# Side-chain choices in a minibinder for a MarR family regulator

The target is a DNA-binding transcriptional regulator of the MarR family, from Actinomycetes.

Target sequence: MSDQPPFGATPAWALIRALREYTELSERVVDLTGAAHGLHRTDMRTLSLLMRRQAQGLVTTPSDLSRILGLSSASTTALVDRMERQGHAQRTRSETDRRSVSISHTDSAAQEGRALFVPIAQHTMRHLSQFTDEELETAVRVLQAATAAMADAERELGEGGRPQTSGS

Starting binder sequence: DLKELAEMYLKYLKKNDPESYEAVMKYYEKLIKEIKEERKKKGHHHHGDLEEAIEEAEEQVIDTVLWYFFADLLGL

Folding the sequences together gives this model.
């Protein structure tokens, strides 16, 4: 009677399973890479954030880190202290407002970023090189849709059952 | 290699996240401007020095694009 395959047999389900498997493995890869370089997962997230904000011309304060990373003030201080001790981040005090402190990545951290990414990038490039630009662009759109679905679910759960909004 | 991956992702950003693309391009322009200003101050005797400085700027841009890419890919 029904011509529709079960959801479990569709490409959409295969995509969902692939995303789960990728997510689980990427978490292990990130942890292993971090351990090899003495970096916690949060340290690597912070480096990524600092590099992105620098490229955007933005100054980053401890308050920015606390807000964006969802950390307490105490956890943010501990994070910056650890990263500064390891040579990955630095504090710079304003000459005009001595209470004002900015956080930036070091040149050493940027170079270590290459070491973190080189093995991952080489394996990724080898596996993705078989696809055209158009195929990869399509895959990105598919991943963005999956991300939007998770964002909708998070919003609905956090808002106590308000109807889900489509459209991202 | 890494440059090819970064160029592929940069093409994606241009089409699908133009604000990030513009930030990366402004960052590259800033680096090139700084290289040219430094070259003026020191007086340049060798073409190889300029090429090396430009390659370093390109690597910094590649690093930035790769952080964008891997932040999305690896949950960072």
């Amino acid at each position: 009677m029904s011509d529709q395959p079960p959801f479990g047999a569709t490409p959409a389900w295969a995509l969902i399973r692939a995303l789960r498997e990728y997510t689980e493995l990427s978490e292990r890869v990130v942890d292993l890479t971090g351990a090899a370089h003495g970096l916690h997962r949060t340290d690597m997230r912070t480096l990524s954030l600092l590099m992105r904000r620098q490229a955007q011309g933005l100054v980053t304060t401890p308050s920015d880190l606390s807000r964006i990373l969802g950390l307490s003030s105490a956890s943010t201080t501990a994070l910056v202290d650890r990263m500064e001790r390891q040579g990955h981040a630095q504090r710079t005090r304003s000459e005009t407002d001595r209470r004002s402190v900015s956080i930036s990545h070091t040149d050493s951290a940027a170079q270590e970023g290459r070491a973190l990414f080189v093995p991952i990038a080489q394996h990724t490039m080898r596996h993705l090189s078989q696809f055209t630009d158009e195929e990869l662009e399509t895959a990105v759109r598919v991943l963005q849709a999956a991300t939007a679905a998770m964002a909708d679910a998070e919003r609905e759960l956090g808002e106590g059952g308000r109807p889900q909004t489509s459209g991202s | 290699d890494l440059k090819e991956l970064a160029e592929m992702y940069l093409k994606y950003l241009k089409k699908n996240d133009p604000e990030s693309y513009e930030a990366v391009m402004k960052y590259y322009e800033k680096l090139i401007k700084e290289i040219k200003e430094e070259r003026k101050k020191k007086g340049h005797h060798h073409h190889g020095d300029l090429e090396e400085a430009i390659e370093e700027a390109e690597e910094q841009v590649i690093d930035t694009v790769l952080w964008y890419f891997f932040a999305d890919l690896l949950g960072l």

All structures and outcomes here are computed predictions, and none has been tested in the laboratory.

## Candidate 1: p.Tyr27Arg + p.Leu73Lys

Positive charges replace binder Tyr27 in helix 2 and Leu73 in helix 3. Neither old residue has assignable contacts, because the starting binder cannot be placed reliably on the target. The pair is predicted to impair binding, so the start remains the running best. Placement is still uncertain, leaving no contacts to explain the result.

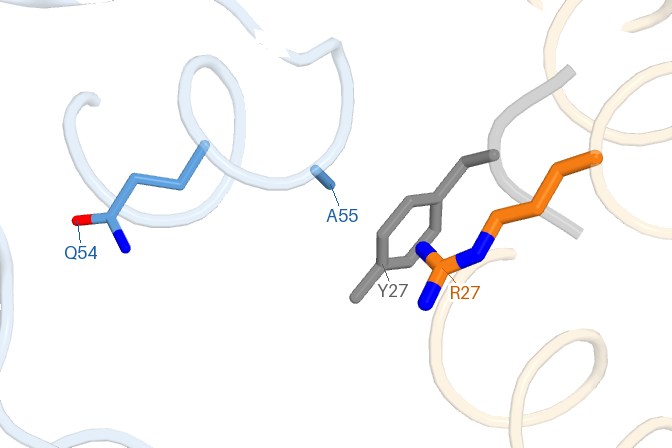
Close-up of p.Tyr27Arg, with the old side chain in gray, the new one in orange, and target Gln54 and Ala55 in blue. Dashes in these pictures mark polar contacts in a single prediction; the text counts only contacts that most of the models share.

## Candidate 2: p.Leu2Ala

Binder Leu2 in helix 1, also without assignable contacts, is trimmed to alanine. This is expected to enhance affinity greatly, and the candidate becomes the running best. The binder now adopts a well-defined position, with its Ala2 against target Arg114. Leucine may have been too bulky to allow this approach.

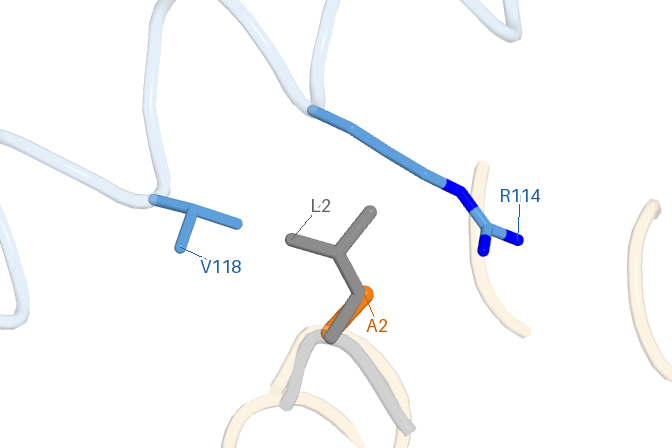
The p.Leu2Ala site near target Arg114 and Val118, with the old binder overlaid on the new pose.

## Candidate 3: p.Phe70Ala

In helix 3, binder Phe70 rests against target Phe117. Removing its ring is predicted to impair binding severely, and the running best stands.

Ala70 touches target Phe117 and Ile120, while binder Asp63, Leu66 and Trp67 gain contacts with target Val118, Ala121 and Arg114, respectively. However, binder Ala2 leaves target Arg114, binder Leu5 leaves target Val118, and binder Tyr27 loses its hydrogen bond to target Gln54. In this background, helix 3 seems to repack at the expense of the other helices.

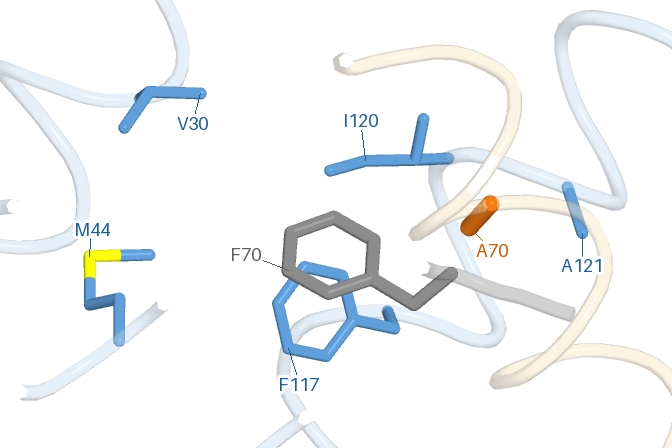
The p.Phe70Ala site among target Val30, Met44, Phe117, Ile120 and Ala121.

## Candidate 4: p.Tyr27His

Binder Tyr27 hydrogen-bonds to target Gln54 and lies against both Gln54 and Ala55. With histidine there, predicted affinity is essentially unchanged, and the running best keeps tyrosine. His27 touches both target residues without the hydrogen bond, and binder Tyr68 loses contact with target Ala55. Ring packing may matter more here than the bond.

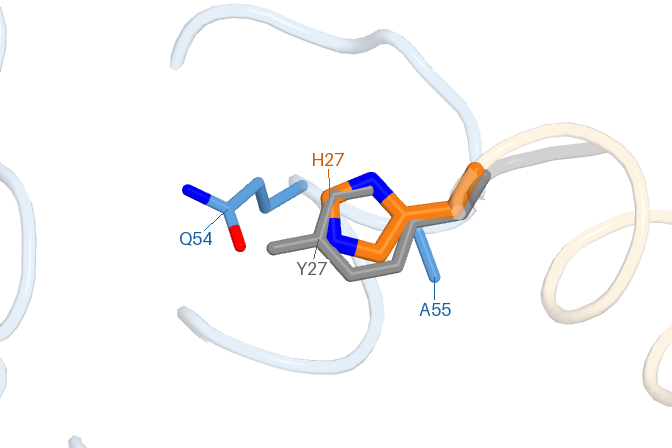
The p.Tyr27His mutation beside target Gln54 and Ala55.

## Candidate 5: p.Leu74Thr

Near the end of helix 3, binder Leu74 contacts target Val30. Substituting the smaller, more polar threonine is expected to leave affinity about the same, so leucine stays. Thr74 still reaches Val30, perhaps because its methyl group supplies enough nonpolar surface.

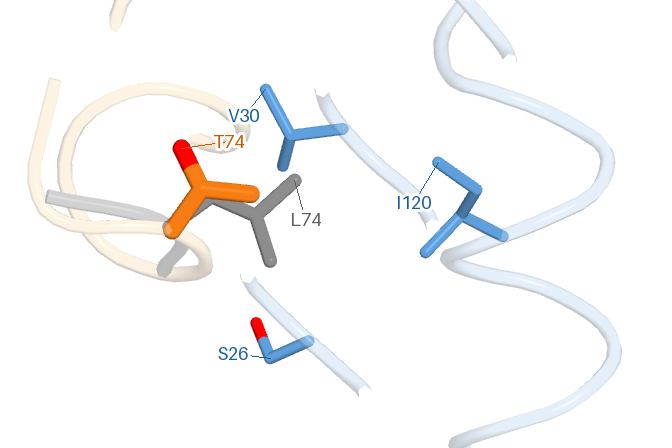
The p.Leu74Thr site with target Ser26, Val30 and Ile120.

## Candidate 6: p.Asp72His

Histidine replaces binder Asp72, a helix 3 residue with no consistent target partner. The mutation is expected to reduce affinity and is dropped. His72 also lacks a consistent partner, so direct contacts do not explain the loss. Removing a negative charge near target Arg52 is one possible cause.

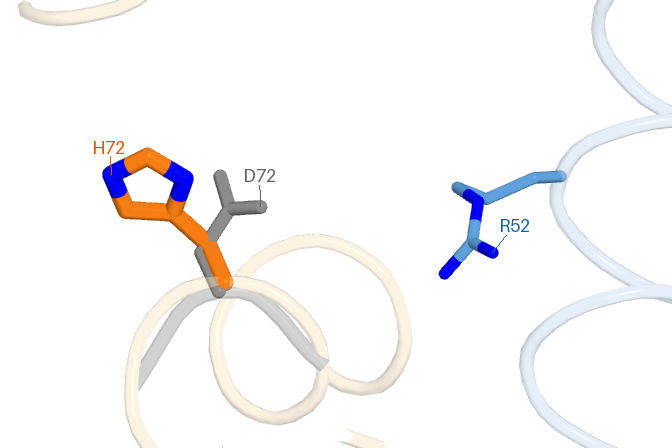
The p.Asp72His mutation, shown with target Arg52.

## Candidate 7: p.Leu5Phe + p.Gln60Lys

Binder Leu5 in helix 1 sits against target Val118 and Ala121, while binder Gln60 in helix 3 only grazes target Asp107. Changing them to phenylalanine and lysine is predicted to improve binding, and both mutations join the running best.

Phe5 keeps only the Ala121 contact, Lys60 forms a salt bridge with target Asp107, and binder Leu66 now meets target Arg114. The charge pair, the larger nonpolar side chain, or both could be responsible, since neither is tested alone.

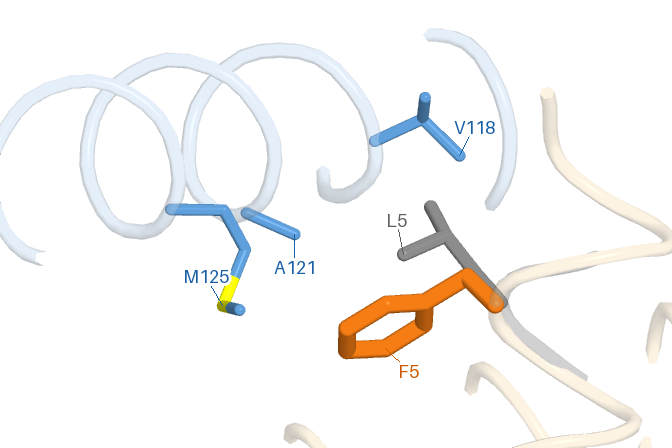
The p.Leu5Phe site with target Val118, Ala121 and Met125.

## Candidate 8: p.Leu74Phe

Binder Leu74, now touching target Val30 and Phe117, becomes phenylalanine. Predicted binding hardly changes, and the mutation is not kept.

The ring meets target Ser26, Val30 and Ile120, but not Phe117. Binder Ala23 and Phe70 gain contacts with target Ala55 and Val30, respectively. Meanwhile, binder Lys60 loses its salt bridge and binder Trp67 loses contact with target Leu116. The gains and losses plausibly cancel.

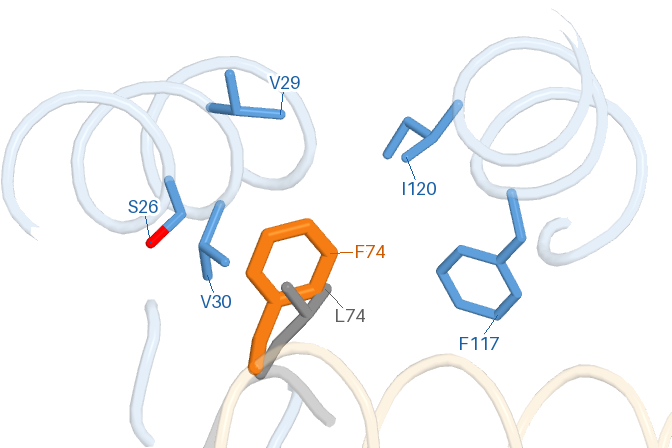
The p.Leu74Phe mutation among target Ser26, Val29, Val30, Phe117 and Ile120.

## Candidate 9: p.Glu59Tyr + p.Leu74Val

Binder Glu59 in helix 3 holds target Arg114 through a salt bridge and a backbone hydrogen bond, and binder Leu74 touches target Val30 and Phe117. Introducing tyrosine and valine is expected to reduce affinity, so neither is carried forward.

Tyr59 merely leans on Arg114, and Val74 touches target Ser26 and Val30. Binder Phe70 gains contacts with target Val30, Thr33 and Ile120, but binder Trp67 loses target Gly113 and Leu116. Because position 74 tolerates other replacements, the lost polar bonds are the likelier cause, although the pair does not isolate them.

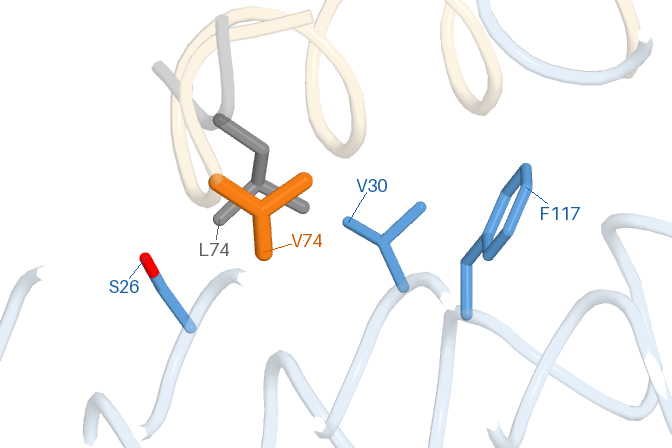
The p.Leu74Val site with target Ser26, Val30 and Phe117.

## Candidate 10: p.Ala2Val

Binder Ala2, which lies against target Arg114, grows into a branched valine. No appreciable change in affinity is expected, and alanine stays. Val2 only brushes target Arg114 and Val118. This suggests that position 2 needs to be compact more than it needs a close contact.

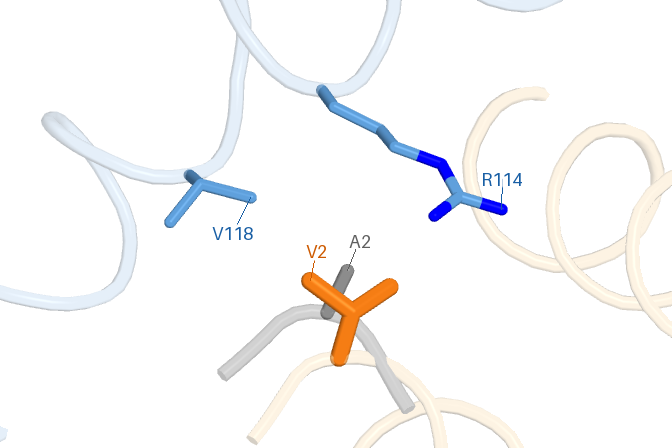
The p.Ala2Val mutation near target Arg114 and Val118.

## Candidate 11: p.Trp67Ser

Binder Trp67 in helix 3 contacts target Met44, Leu47, Ser48, Met51, Ala110, Gly113, Leu116 and Phe117, and hydrogen-bonds to the Ala110 backbone. Serine here is predicted to impair binding drastically, and the running best is retained. The binder can no longer be placed reliably, probably because serine cannot fill this largely nonpolar pocket as the indole ring does.

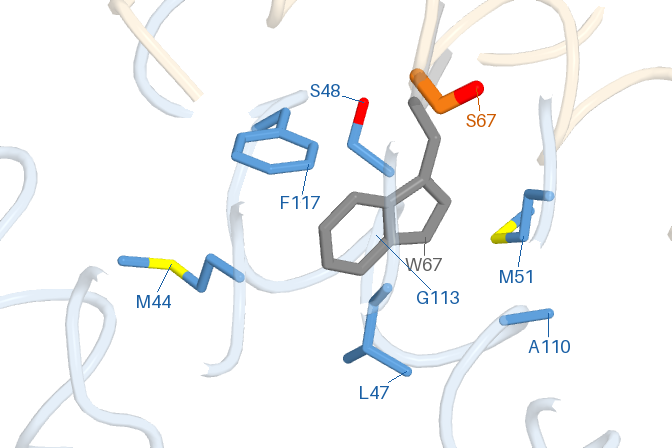
The p.Trp67Ser variant overlaid on the earlier pose, with target residues including Met44, Met51, Ala110 and Phe117.

## Candidate 12: p.Lys60Asn + p.Thr64Trp

In helix 3, binder Lys60 pairs with target Asp107, and binder Thr64 touches target Met51. Together, asparagine and tryptophan are expected to reduce affinity sharply, and both are discarded.

Asn60 has no lasting target contact. Trp64 lies against target Met51 and Ala55 and hydrogen-bonds to the Met51 backbone, while binder Leu76 reaches target Val30. These contacts do not readily explain so large a drop, since candidate 8 also loses the salt bridge. Crowding by tryptophan is possible, but the two effects cannot be separated.

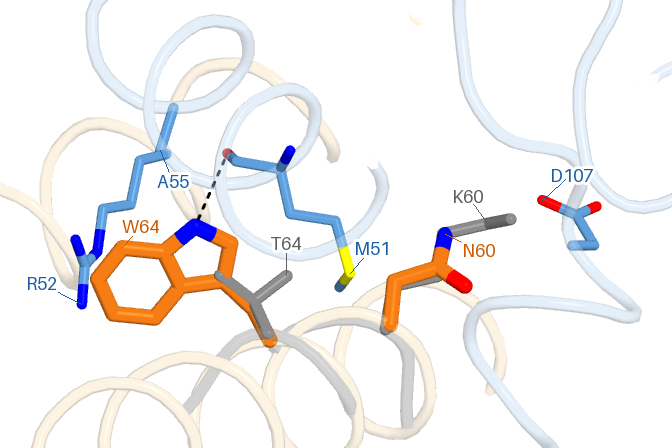
The p.Lys60Asn + p.Thr64Trp pair with target Met51, Arg52, Ala55 and Asp107.

## Candidate 13: p.Phe70Met

In the running best, binder Phe70 touches target Phe117 and Ala121. Methionine leaves predicted binding about level and is not adopted. Met70 contacts target Phe117 and Ile120, suggesting that a flexible nonpolar chain can stand in for the ring.

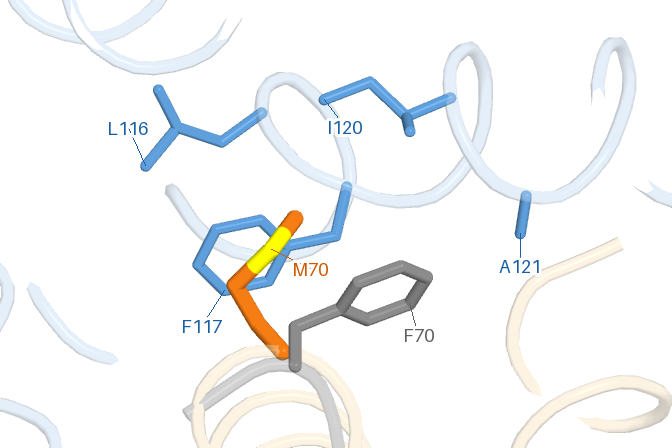
The p.Phe70Met site with target Leu116, Phe117, Ile120 and Ala121.

## Candidate 14: p.Phe70Ala

Binder Phe70, still against target Phe117 and Ala121, is cut back to alanine, this time in a binder carrying Phe5 and Lys60. The mutation is predicted to improve binding and enters the running best.

Ala70 keeps the Phe117 contact. Binder Ala71, Leu74 and Leu76 gain contacts with target Arg52, Ile120 and Val30, respectively, although binder Lys60 loses its salt bridge. The smaller side chain may let the binder's C-terminal end settle closer. Candidate 3 differs only at positions 5 and 60, so one or both of those mutations apparently make alanine useful here.

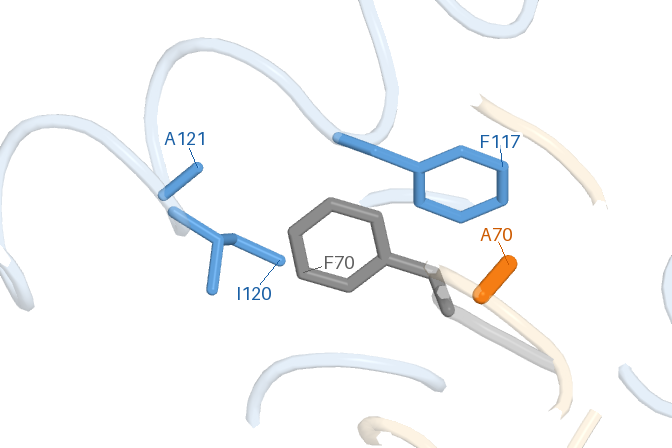
The p.Phe70Ala mutation beside target Phe117, Ile120 and Ala121.

## Candidate 15: p.Trp67Ser

Serine replaces binder Trp67 in the Ala70 background. Here the tryptophan contacts target Met44, Leu47, Ser48, Met51, Gly113, Leu116 and Phe117, and hydrogen-bonds to the target's Ala110 backbone. The exchange is expected to reduce affinity greatly, so tryptophan stays.

Ser67 touches only target Arg114 and Phe117, and the binder shifts. Its Phe5 moves from target Ala121 to Met125, while its Leu66 and Phe69 reach target Ala121 and Thr124. Target Arg114 loses its contact with binder Ala2 and its backbone hydrogen bond with binder Glu59. Both serine variants point to tryptophan as the anchor that positions the binder.

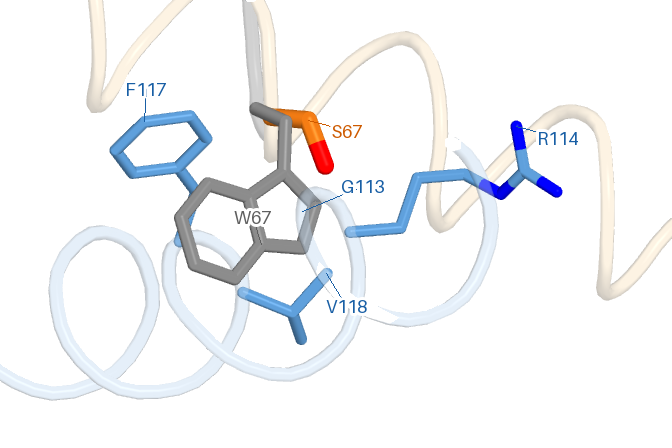
The p.Trp67Ser site with target Gly113, Arg114, Phe117 and Val118, with the old binder overlaid on the new pose.

## The overall best and what the predictions favor

Candidate 14 is the overall best. Its mutations, p.Leu2Ala + p.Leu5Phe + p.Gln60Lys + p.Phe70Ala, are predicted to improve binding greatly over the start, with a confidently modelled interface.

Final binder sequence: DAKEFAEMYLKYLKKNDPESYEAVMKYYEKLIKEIKEERKKKGHHHHGDLEEAIEEAEEKVIDTVLWYFAADLLGL

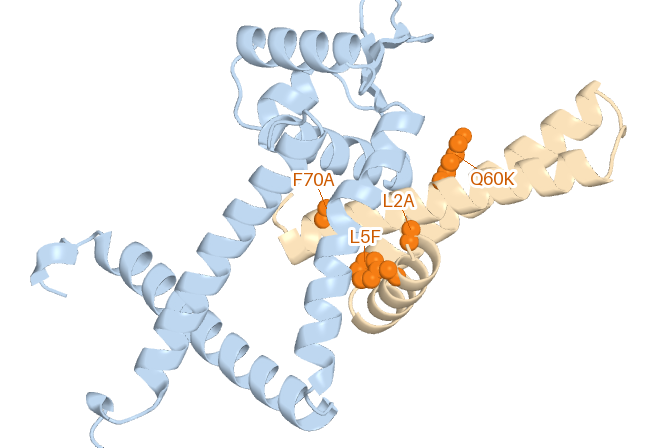
The final complex, with the target in pale blue, the binder in pale orange, and side chains that differ from the start as orange spheres.

The predictions favor an interface carried by binder helix 3. Its Trp67 fills the pocket lined by target Met44, Leu47, Met51 and Phe117. Acidic binder Glu59 and Asp63 pair with target Arg114, while nonpolar binder Leu66, Phe69, Leu74 and terminal Leu76 cover the target surface around Val30, Phe117, Val118, Ile120 and Ala121.

Elsewhere on the binder, the predictions favor a compact alanine or valine at position 2, and Phe5 together with Lys60, although the lysine's salt bridge is absent from the final model. Position 27 accepts tyrosine or histidine, and position 74 accepts leucine, threonine or phenylalanine. Position 70 depends on context, with alanine favored alongside Phe5 and Lys60 but strongly disfavored without them.

The predictions argue against leucine at binder position 2, serine at 67 and histidine at 72. They also disfavor p.Tyr27Arg + p.Leu73Lys, p.Glu59Tyr + p.Leu74Val and p.Lys60Asn + p.Thr64Trp, each assessed only as a pair.